Target, a bacterial (2Fe-2S)-binding protein: MRKIPLSFTLNGKSYEIEADPGARMIDVIRNDLELTGTKEGCGVGECGACTVIFNGDPVASCLLLAGQMQGADILTIEAMSELDLGHLLQDKFLEEDAVQCGFCTPGFVLVAYALLQKNPNVTREEIREAIAGNICRCTGYIPIVNAIEKTAEHLRDA

Starting minibinder: QDVYEMVEEFLDNIKDNEYTEHIRELFYAFIERVEERSDDEEYQRRRVRRFIKIQRRVLERQGLL

Folding the sequences together gives this model.
């Protein structure tokens, strides 16, 4: 095991840590940084539970290396309540019954955040395409699509 | 095309760097997990293509691809 210094921004804060560059990004986030809101469901990129925003894009953190965090700007679910759009998304998810067990919710919120940050004028089809990499067995998708759509409508009205 | 061939073809395009072997190890561990979930070769190829797509985007931004 060889650790190196890694420098990155996460949730608006600068970090400098010692980490094995061959470790998975999700393990650094969950174990080294103790930010456990990022979940792992499958480890093969199928479910999307491990989604983080990496340099503005939603990515599966279980498929990235710790070394790839160098110089990156990362958002996890823990930042969402502090951000206007993130807070709005969480409110709409609750209002539309898009949260049941809560395990899949961080991934969907972050994908939605990245989507709406770039373009609040999205169709339901575009929403479905954006969340295609995330699985929720509890809701069957419709409440999640509704929550994201309602968030987008709110942004346009504001 | 064999999922290992897909991965090695992708890795051949990456500029040599200190993380190259770690990336290979990550892909091989990933393929093992995919194979444990299904013996359907189309499923396996879809999972590997998605993984390659994610890695390509990250590495391109870093100037390594």
């Amino acid at each position: 095991m060889r650790k190196i210094p890694l420098s990155f921004t996460l949730n608006g804060k600068s970090y400098e840590i010692e980490a094995d560059p061959g470790a998975r990004m999700i393990d650094v986030i969950r174990n080294d940084l103790e930010l456990t809101g990022t979940k792992e469901g499958c480890g093969v990129g199928e479910c999307g539970a491990c989604t983080v925003i990496f340099n503005g894009d939603p990515v599966a953190s279980c498929l990235l290396l710790a070394g790839q965090m160098q110089g990156a700007d990362i958002l996890t679910i823990e930042a969402m309540s502090e951000l206007d759009l993130g807070h709005l998304l969480q409110d709409k998810f609750l209002e539309e019954d898009a949260v049941q067990c809560g395990f899949c919710t961080p991934g969907f919120v972050l994908v939605a955040y990245a989507l709406l940050q770039k373009n609040p004028n999205v169709t339901r089809e575009e929403i479905r395409e954006a969340i295609a990499g995330n699985i929720c067995r509890c809701t069957g998708y419709i409440p999640i699509v509704n929550a994201i759509e309602k968030t987008a409508e709110h942004l346009r009205d504001a | 095309q064999d999922v290992y061939e897909m991965v090695e073809e992708f890795l051949d395009n990456i500029k040599d760097n200190e993380y190259t072997e770690h990336i290979r190890e990550l892909f091989y561990a990933f393929i093992e997990r995919v194979e444990e979930r299904s013996d359907d070769e189309e499923y396996q190829r879809r999972r590997v293509r998605r993984f390659i797509k994610i890695q390509r985007r990250v590495l391109e931004r870093q100037g390594l691809l």

All structures and outcomes here are computed predictions; none has been measured.

## Variant 1

Should I prioritize Ile23Leu when choosing which binders to make?

Prediction: Yes, modelled binding rises. Both side chains rest against target Leu65 from the binder's second helix, so leucine's shape may simply suit this hydrophobic spot better. The variant becomes the working design, the base for further swaps.

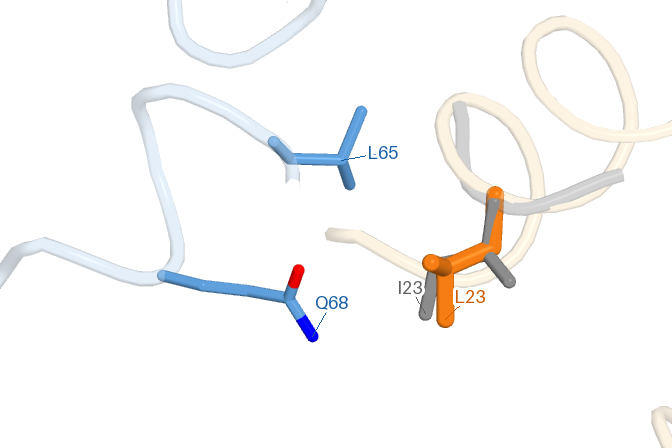
Ile23Leu beside target Leu65 and Gln68, with the old side chain gray, the new one orange and target residues blue. Only one of the repeated predictions is pictured each time, with dashes for its possible hydrogen bonds; a bond that most other predictions lack is treated as absent in the text.

## Variant 2

Would Leu26Lys with Arg50Tyr bind less well than the working design?

Prediction: Yes, far less well. In helix 2, Lys26 keeps target Arg24 and Leu65 but loses Leu64, while Tyr50 in helix 3 gains target Gly45 and Leu63. A positive charge between an arginine and leucines is a plausible cause, though neither swap is tested alone.

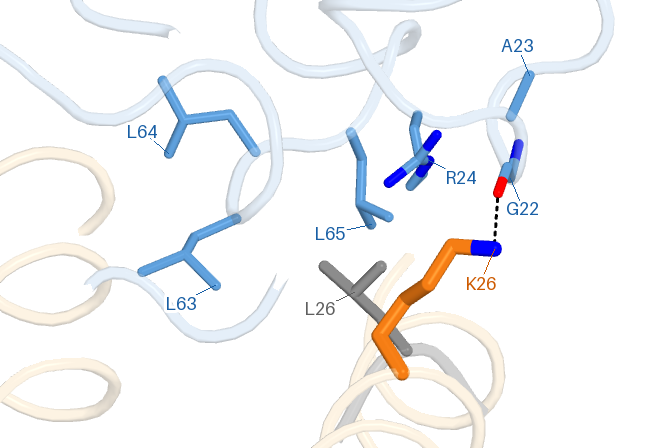
Leu26Lys among target Arg24, Leu63, Leu64 and Leu65.

## Variant 3

Does combining His22Ile, Phe51Val and Arg57Asn favor binding or disfavor it?

Prediction: Neither, it seems. Ile22 retains target Pro21 and Leu65 but not Gly22, Val51 still meets target Leu63, and Asn57 gives up only glancing contacts. Enough packing may survive to absorb the changes, which are not kept.

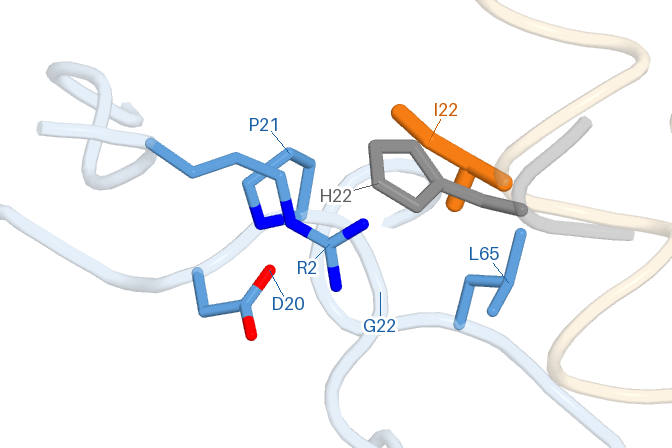
His22Ile near target Pro21, Gly22 and Leu65.

## Variant 4

Is Gln62Met worth prioritizing?

Prediction: Not particularly; expected binding is about the same. Near the end of helix 3, methionine lies against target Gln68, which glutamine only brushes. That seems to add little, and the working design stands.

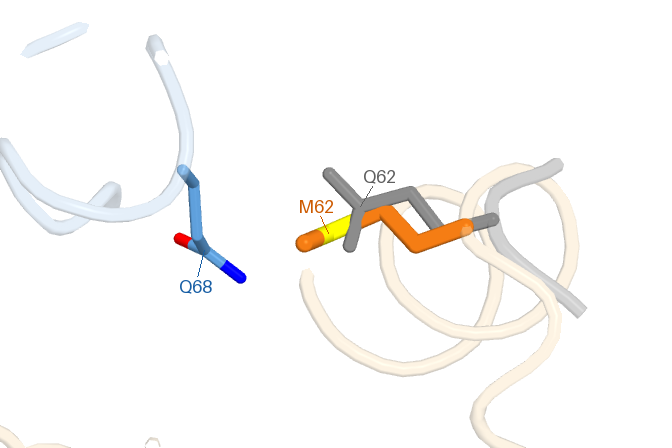
Gln62Met beside target Gln68.

## Variant 5

Would Arg37Asn with Phe51Leu weaken binding?

Prediction: No, it binds about as well. The short Asn37 loses a salt bridge to target Glu46 and most contact with Val44, while Leu51 stays on target Leu63. New packing by binder Arg47, Arg50 and Ile54 may compensate. Neither swap is adopted here.

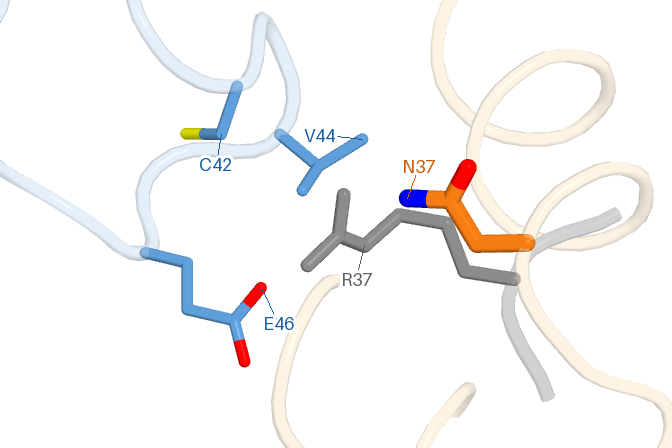
Arg37Asn near target Cys42, Val44 and Glu46.

## Variant 6

Do Arg47Met and Phe51Leu together help or hinder binding?

Prediction: Apparently neither. In helix 3, Met47 cannot make arginine's hydrogen bond to the target's Gly45 backbone, but it keeps Glu46 and adds Val44, perhaps an even trade. Leu51 again covers target Leu63. The working design is unchanged.

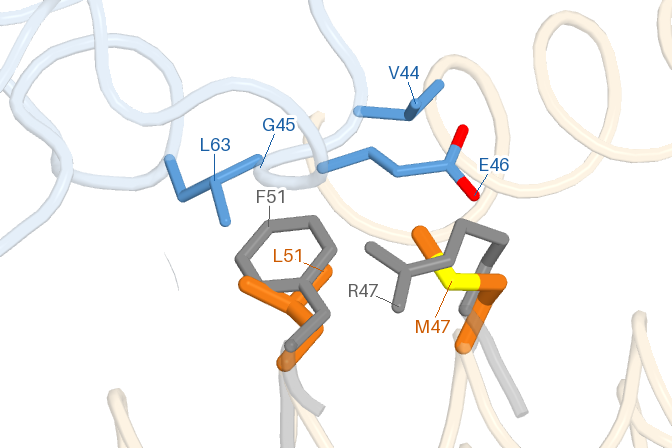
Arg47Met and Phe51Leu with target Val44, Gly45, Glu46 and Leu63.

## Variant 7

Should I put Leu23Asp with Phe30Glu high on my list?

Prediction: No, computed binding falls. Asp23 leaves target Leu65, Glu30 loses the ring's packing against target Val44 and Leu63, and the binder shifts position. Carboxylates are probably a poor match for this nonpolar surface.

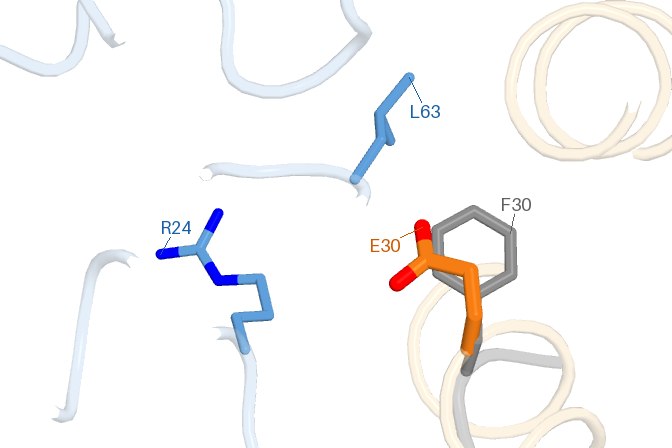
Phe30Glu near target Arg24 and Leu63, with the old binder superimposed on the new pose.

## Variant 8

Would Val3Ile with Arg61Gln bind less well than the working design?

Prediction: No, it binds better. Arg61 in helix 3 forms a salt bridge with target Asp57 and a hydrogen bond to the Asn55 backbone; glutamine hydrogen-bonds to both residues and also leans on target Phe54. Position 3 in helix 1 has no lasting target contact, though an indirect contribution is possible. Both swaps are carried forward.

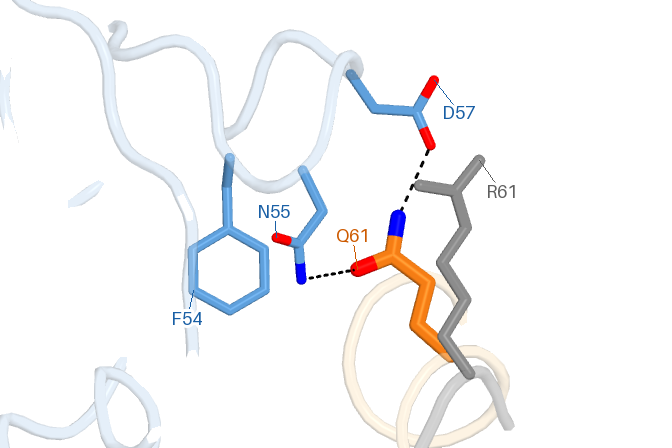
Arg61Gln with target Phe54, Asn55 and Asp57.

## Variant 9

Does Leu23Met with Arg47Ile favor binding or disfavor it?

Prediction: It disfavors it. Met23 still meets target Leu65. Ile47 keeps arginine's packing but loses its hydrogen bonds to the target backbone at Val44 and Gly45. That loss may matter, but methionine at 47 is tolerated in variant 6, so side-chain shape at either position could be responsible.

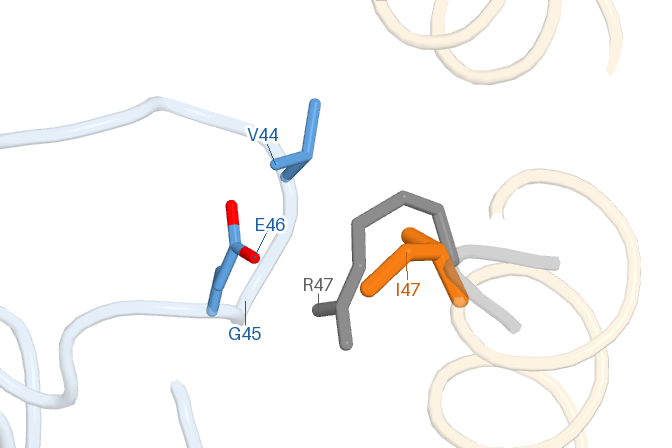
Arg47Ile beside target Val44, Gly45 and Glu46.

## Variant 10

Should I prioritize Val34Met with Val58Gly?

Prediction: No, modelled binding falls sharply. Val58 in helix 3 nestles against target Phe54, Leu64 and Gln68; glycine loses all three and may loosen the helix too. Met34 only grazes target Val44, where valine packs, so it could share the blame.

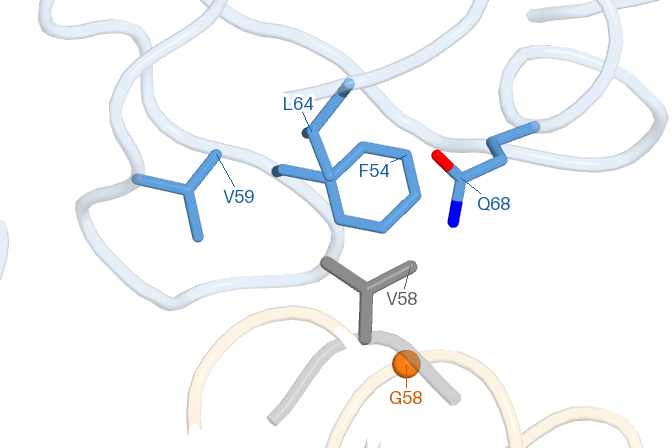
Val58Gly among target Phe54, Val59, Leu64 and Gln68.

## Variant 11

Would Leu26His with Arg57Ile bind the target less well?

Prediction: No, about as well. His26 trades target Arg24 and Leu64 for packing and a backbone hydrogen bond at Leu63. Ile57 loses a hydrogen bond to the target's Pro58 backbone but reaches Val59. Gains and losses may cancel, and the pair is set aside.

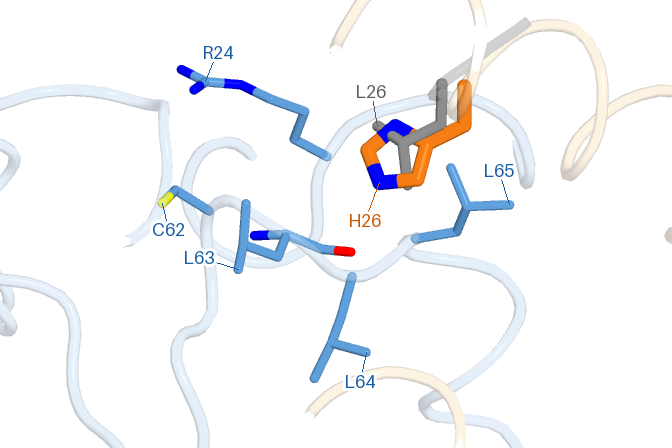
Leu26His near target Arg24, Leu63, Leu64 and Leu65.

## Variant 12

Do Leu23Ile and Tyr43Phe together help or hinder binding?

Prediction: They hinder it greatly. Ile23 still touches target Leu65 but reverses the favorable swap of variant 1. In helix 3, Phe43 lacks the hydroxyl that hydrogen-bonds to target Glu46, which probably adds to the cost.

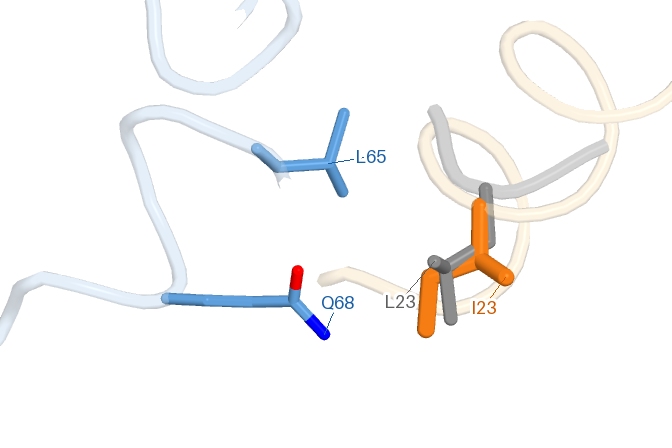
Leu23Ile beside target Leu65 and Gln68.

## Variant 13

Does His22Tyr with Val34Gln deserve priority?

Prediction: No, expected binding drops. Tyr22 keeps histidine's contacts with target Pro21, Gly22 and Leu65, whereas polar Gln34 only skims target Val44. Losing valine's hydrophobic fit may be the cause, as may the larger ring at 22.

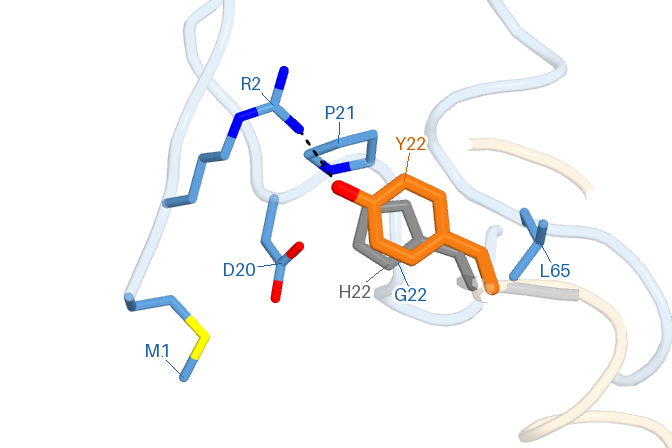
His22Tyr near target Pro21, Gly22 and Leu65.

## Variant 14

Would Arg50Val with Leu59Gly bind less well than the working design?

Prediction: Yes, less well. Both helix 3 positions have only marginal target contacts to begin with, so these explain little. Glycine may destabilize the helix, and nearby binder Gln61 loses its hydrogen bond to target Asn55.

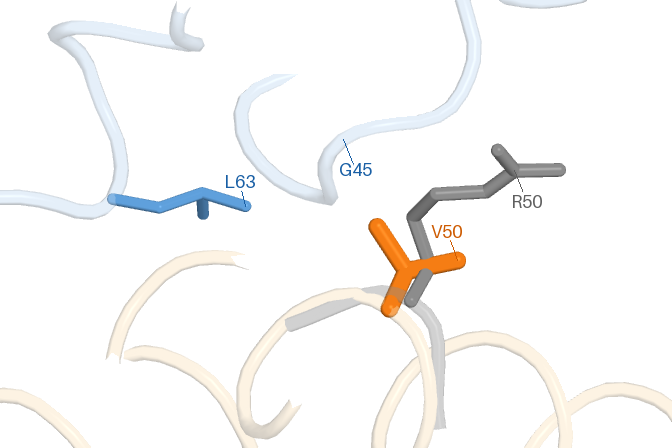
Arg50Val near target Gly45 and Leu63.

## Variant 15

Does Leu26His with Phe30Thr favor binding or disfavor it?

Prediction: It favors it. His26 hydrogen-bonds to the target's Leu63 backbone, this time retaining Arg24 as well as Leu65. Thr30 releases target Leu63 but keeps Val44. Since His26 brings no net gain in variant 11, a smaller neighbor may help it settle. Both swaps join the working design.

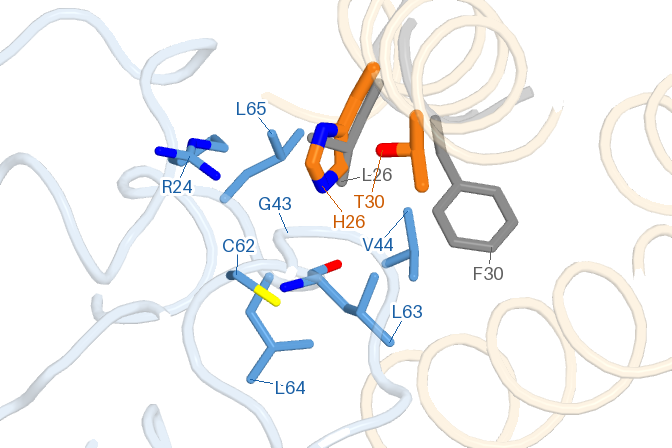
Leu26His and Phe30Thr with target Arg24, Val44, Leu63 and Leu65.

## Variant 16

Should I prioritize His22Phe?

Prediction: No, computed binding declines. Phenylalanine meets target Pro21 and Gly22 just as histidine does, so these contacts do not explain the result. With variant 13, it hints that larger aromatic rings fit poorly here.

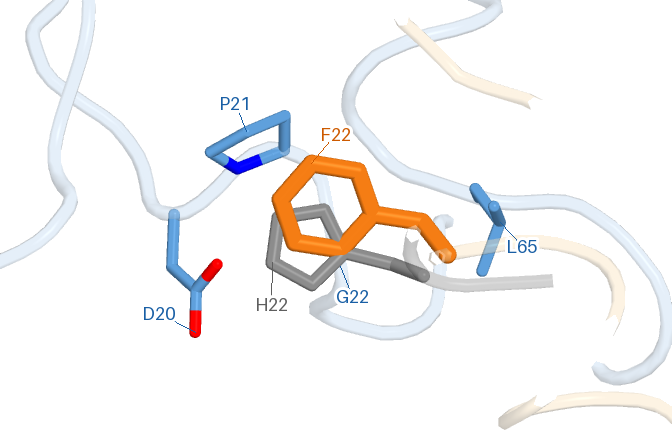
His22Phe beside target Pro21 and Gly22.

## Variant 17

Would combining Ala29Glu, Phe51Leu and Gln62Met weaken binding?

Prediction: No, it strengthens it. Met62 replaces a backbone hydrogen bond to target Gln68 with packing, Leu51 stays on target Leu63, and position 29 remains without a stable contact. Binder Tyr19 gains target Ile4, Leu6 and Gln70. Met62 and Leu51 each appear earlier in neutral variants, and no single swap can take the credit. All three are kept.

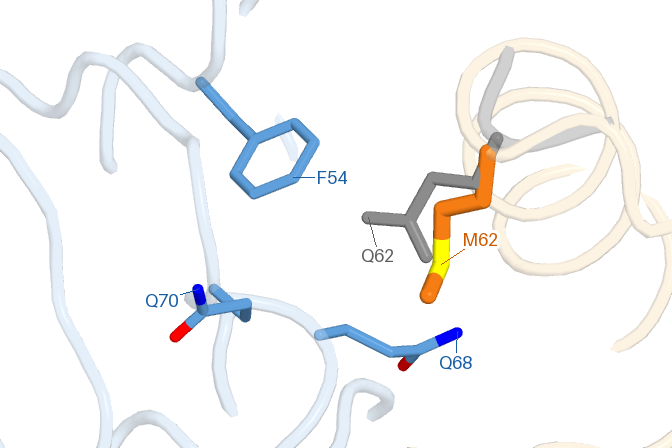
Gln62Met near target Phe54, Gln68 and Gln70.

## Variant 18

Does Arg33Ile help or hinder binding?

Prediction: It hinders it. In helix 2, isoleucine removes a positive charge near target Arg24 and reaches Val44, but forfeits the hydrogen bond to the target's Gly43 backbone. That bond may outweigh the repulsion, although binder Tyr19 also loses its new contacts.

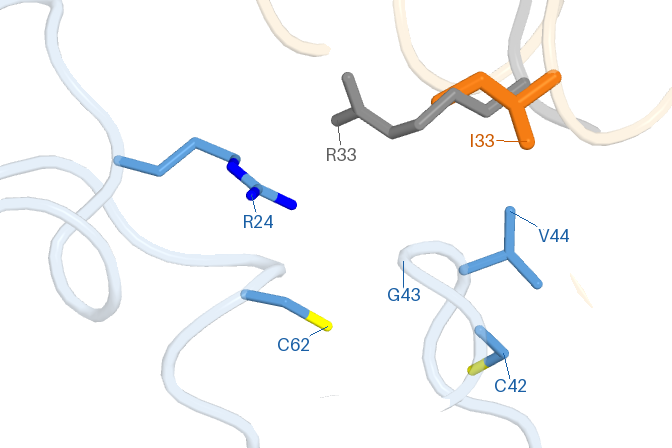
Arg33Ile among target Arg24, Gly43 and Val44.

## Variant 19

Is Glu18Trp one to prioritize?

Prediction: No, modelled binding falls. From a binder loop, tryptophan lies against target Ile4 and Pro21, which glutamate hardly reaches. Its neighbor Tyr19 leaves target Ile4, Leu6 and Gln70, suggesting that the bulky ring displaces a better arrangement.

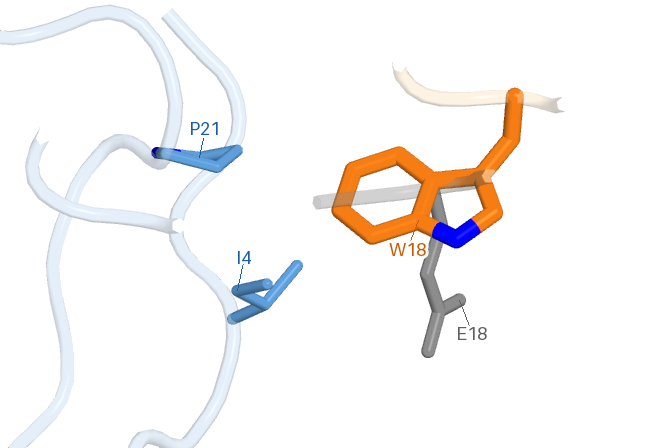
Glu18Trp near target Ile4 and Pro21, with the old binder superimposed on the new pose.

## What this target wants

The best design overall is variant 17: QDIYEMVEEFLDNIKDNEYTEHLREHFYETIERVEERSDDEEYQRRRVRRLIKIQRRVLEQMGLL

It carries Val3Ile, Ile23Leu, Leu26His, Ala29Glu, Phe30Thr, Phe51Leu, Arg61Gln and Gln62Met. It is predicted to bind far better than the starting design, with a confidently modelled interface.

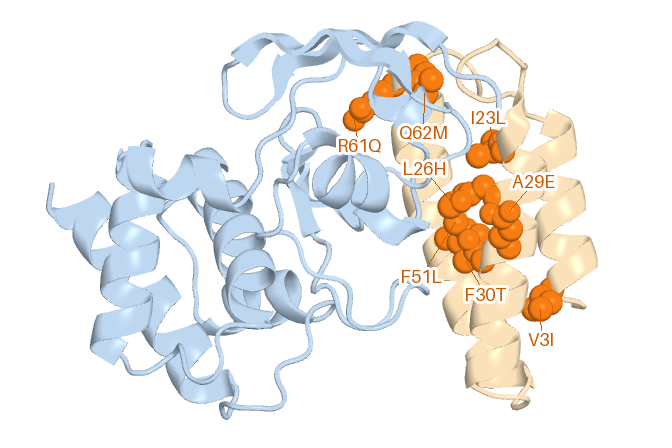
The final complex, with the target pale blue, the binder pale orange and side chains that differ from the start as orange spheres.

The predictions favor nonpolar side chains over the target's Leu63, Leu64, Leu65 and Phe54: leucine at binder position 23, valine at 58 and a hydrophobic residue of flexible size at 51. Binder Val34 covers target Val44, while Tyr19 and Met62 extend the packing.

Around these, they favor hydrogen-bond donors. Binder His26, paired with a small Thr30, reaches the target backbone, as do Arg33 and the more replaceable Arg47. Binder Tyr43 bonds to target Glu46, and Gln61 to target Asn55.

Single swaps argue against Trp18, Phe22, Ile23 and Ile33 in the binder. Combined swaps suggest, less certainly, avoiding charges at 23, 26 and 30, longer side chains at 34, loss of the Tyr43 hydroxyl, and glycine in helix 3.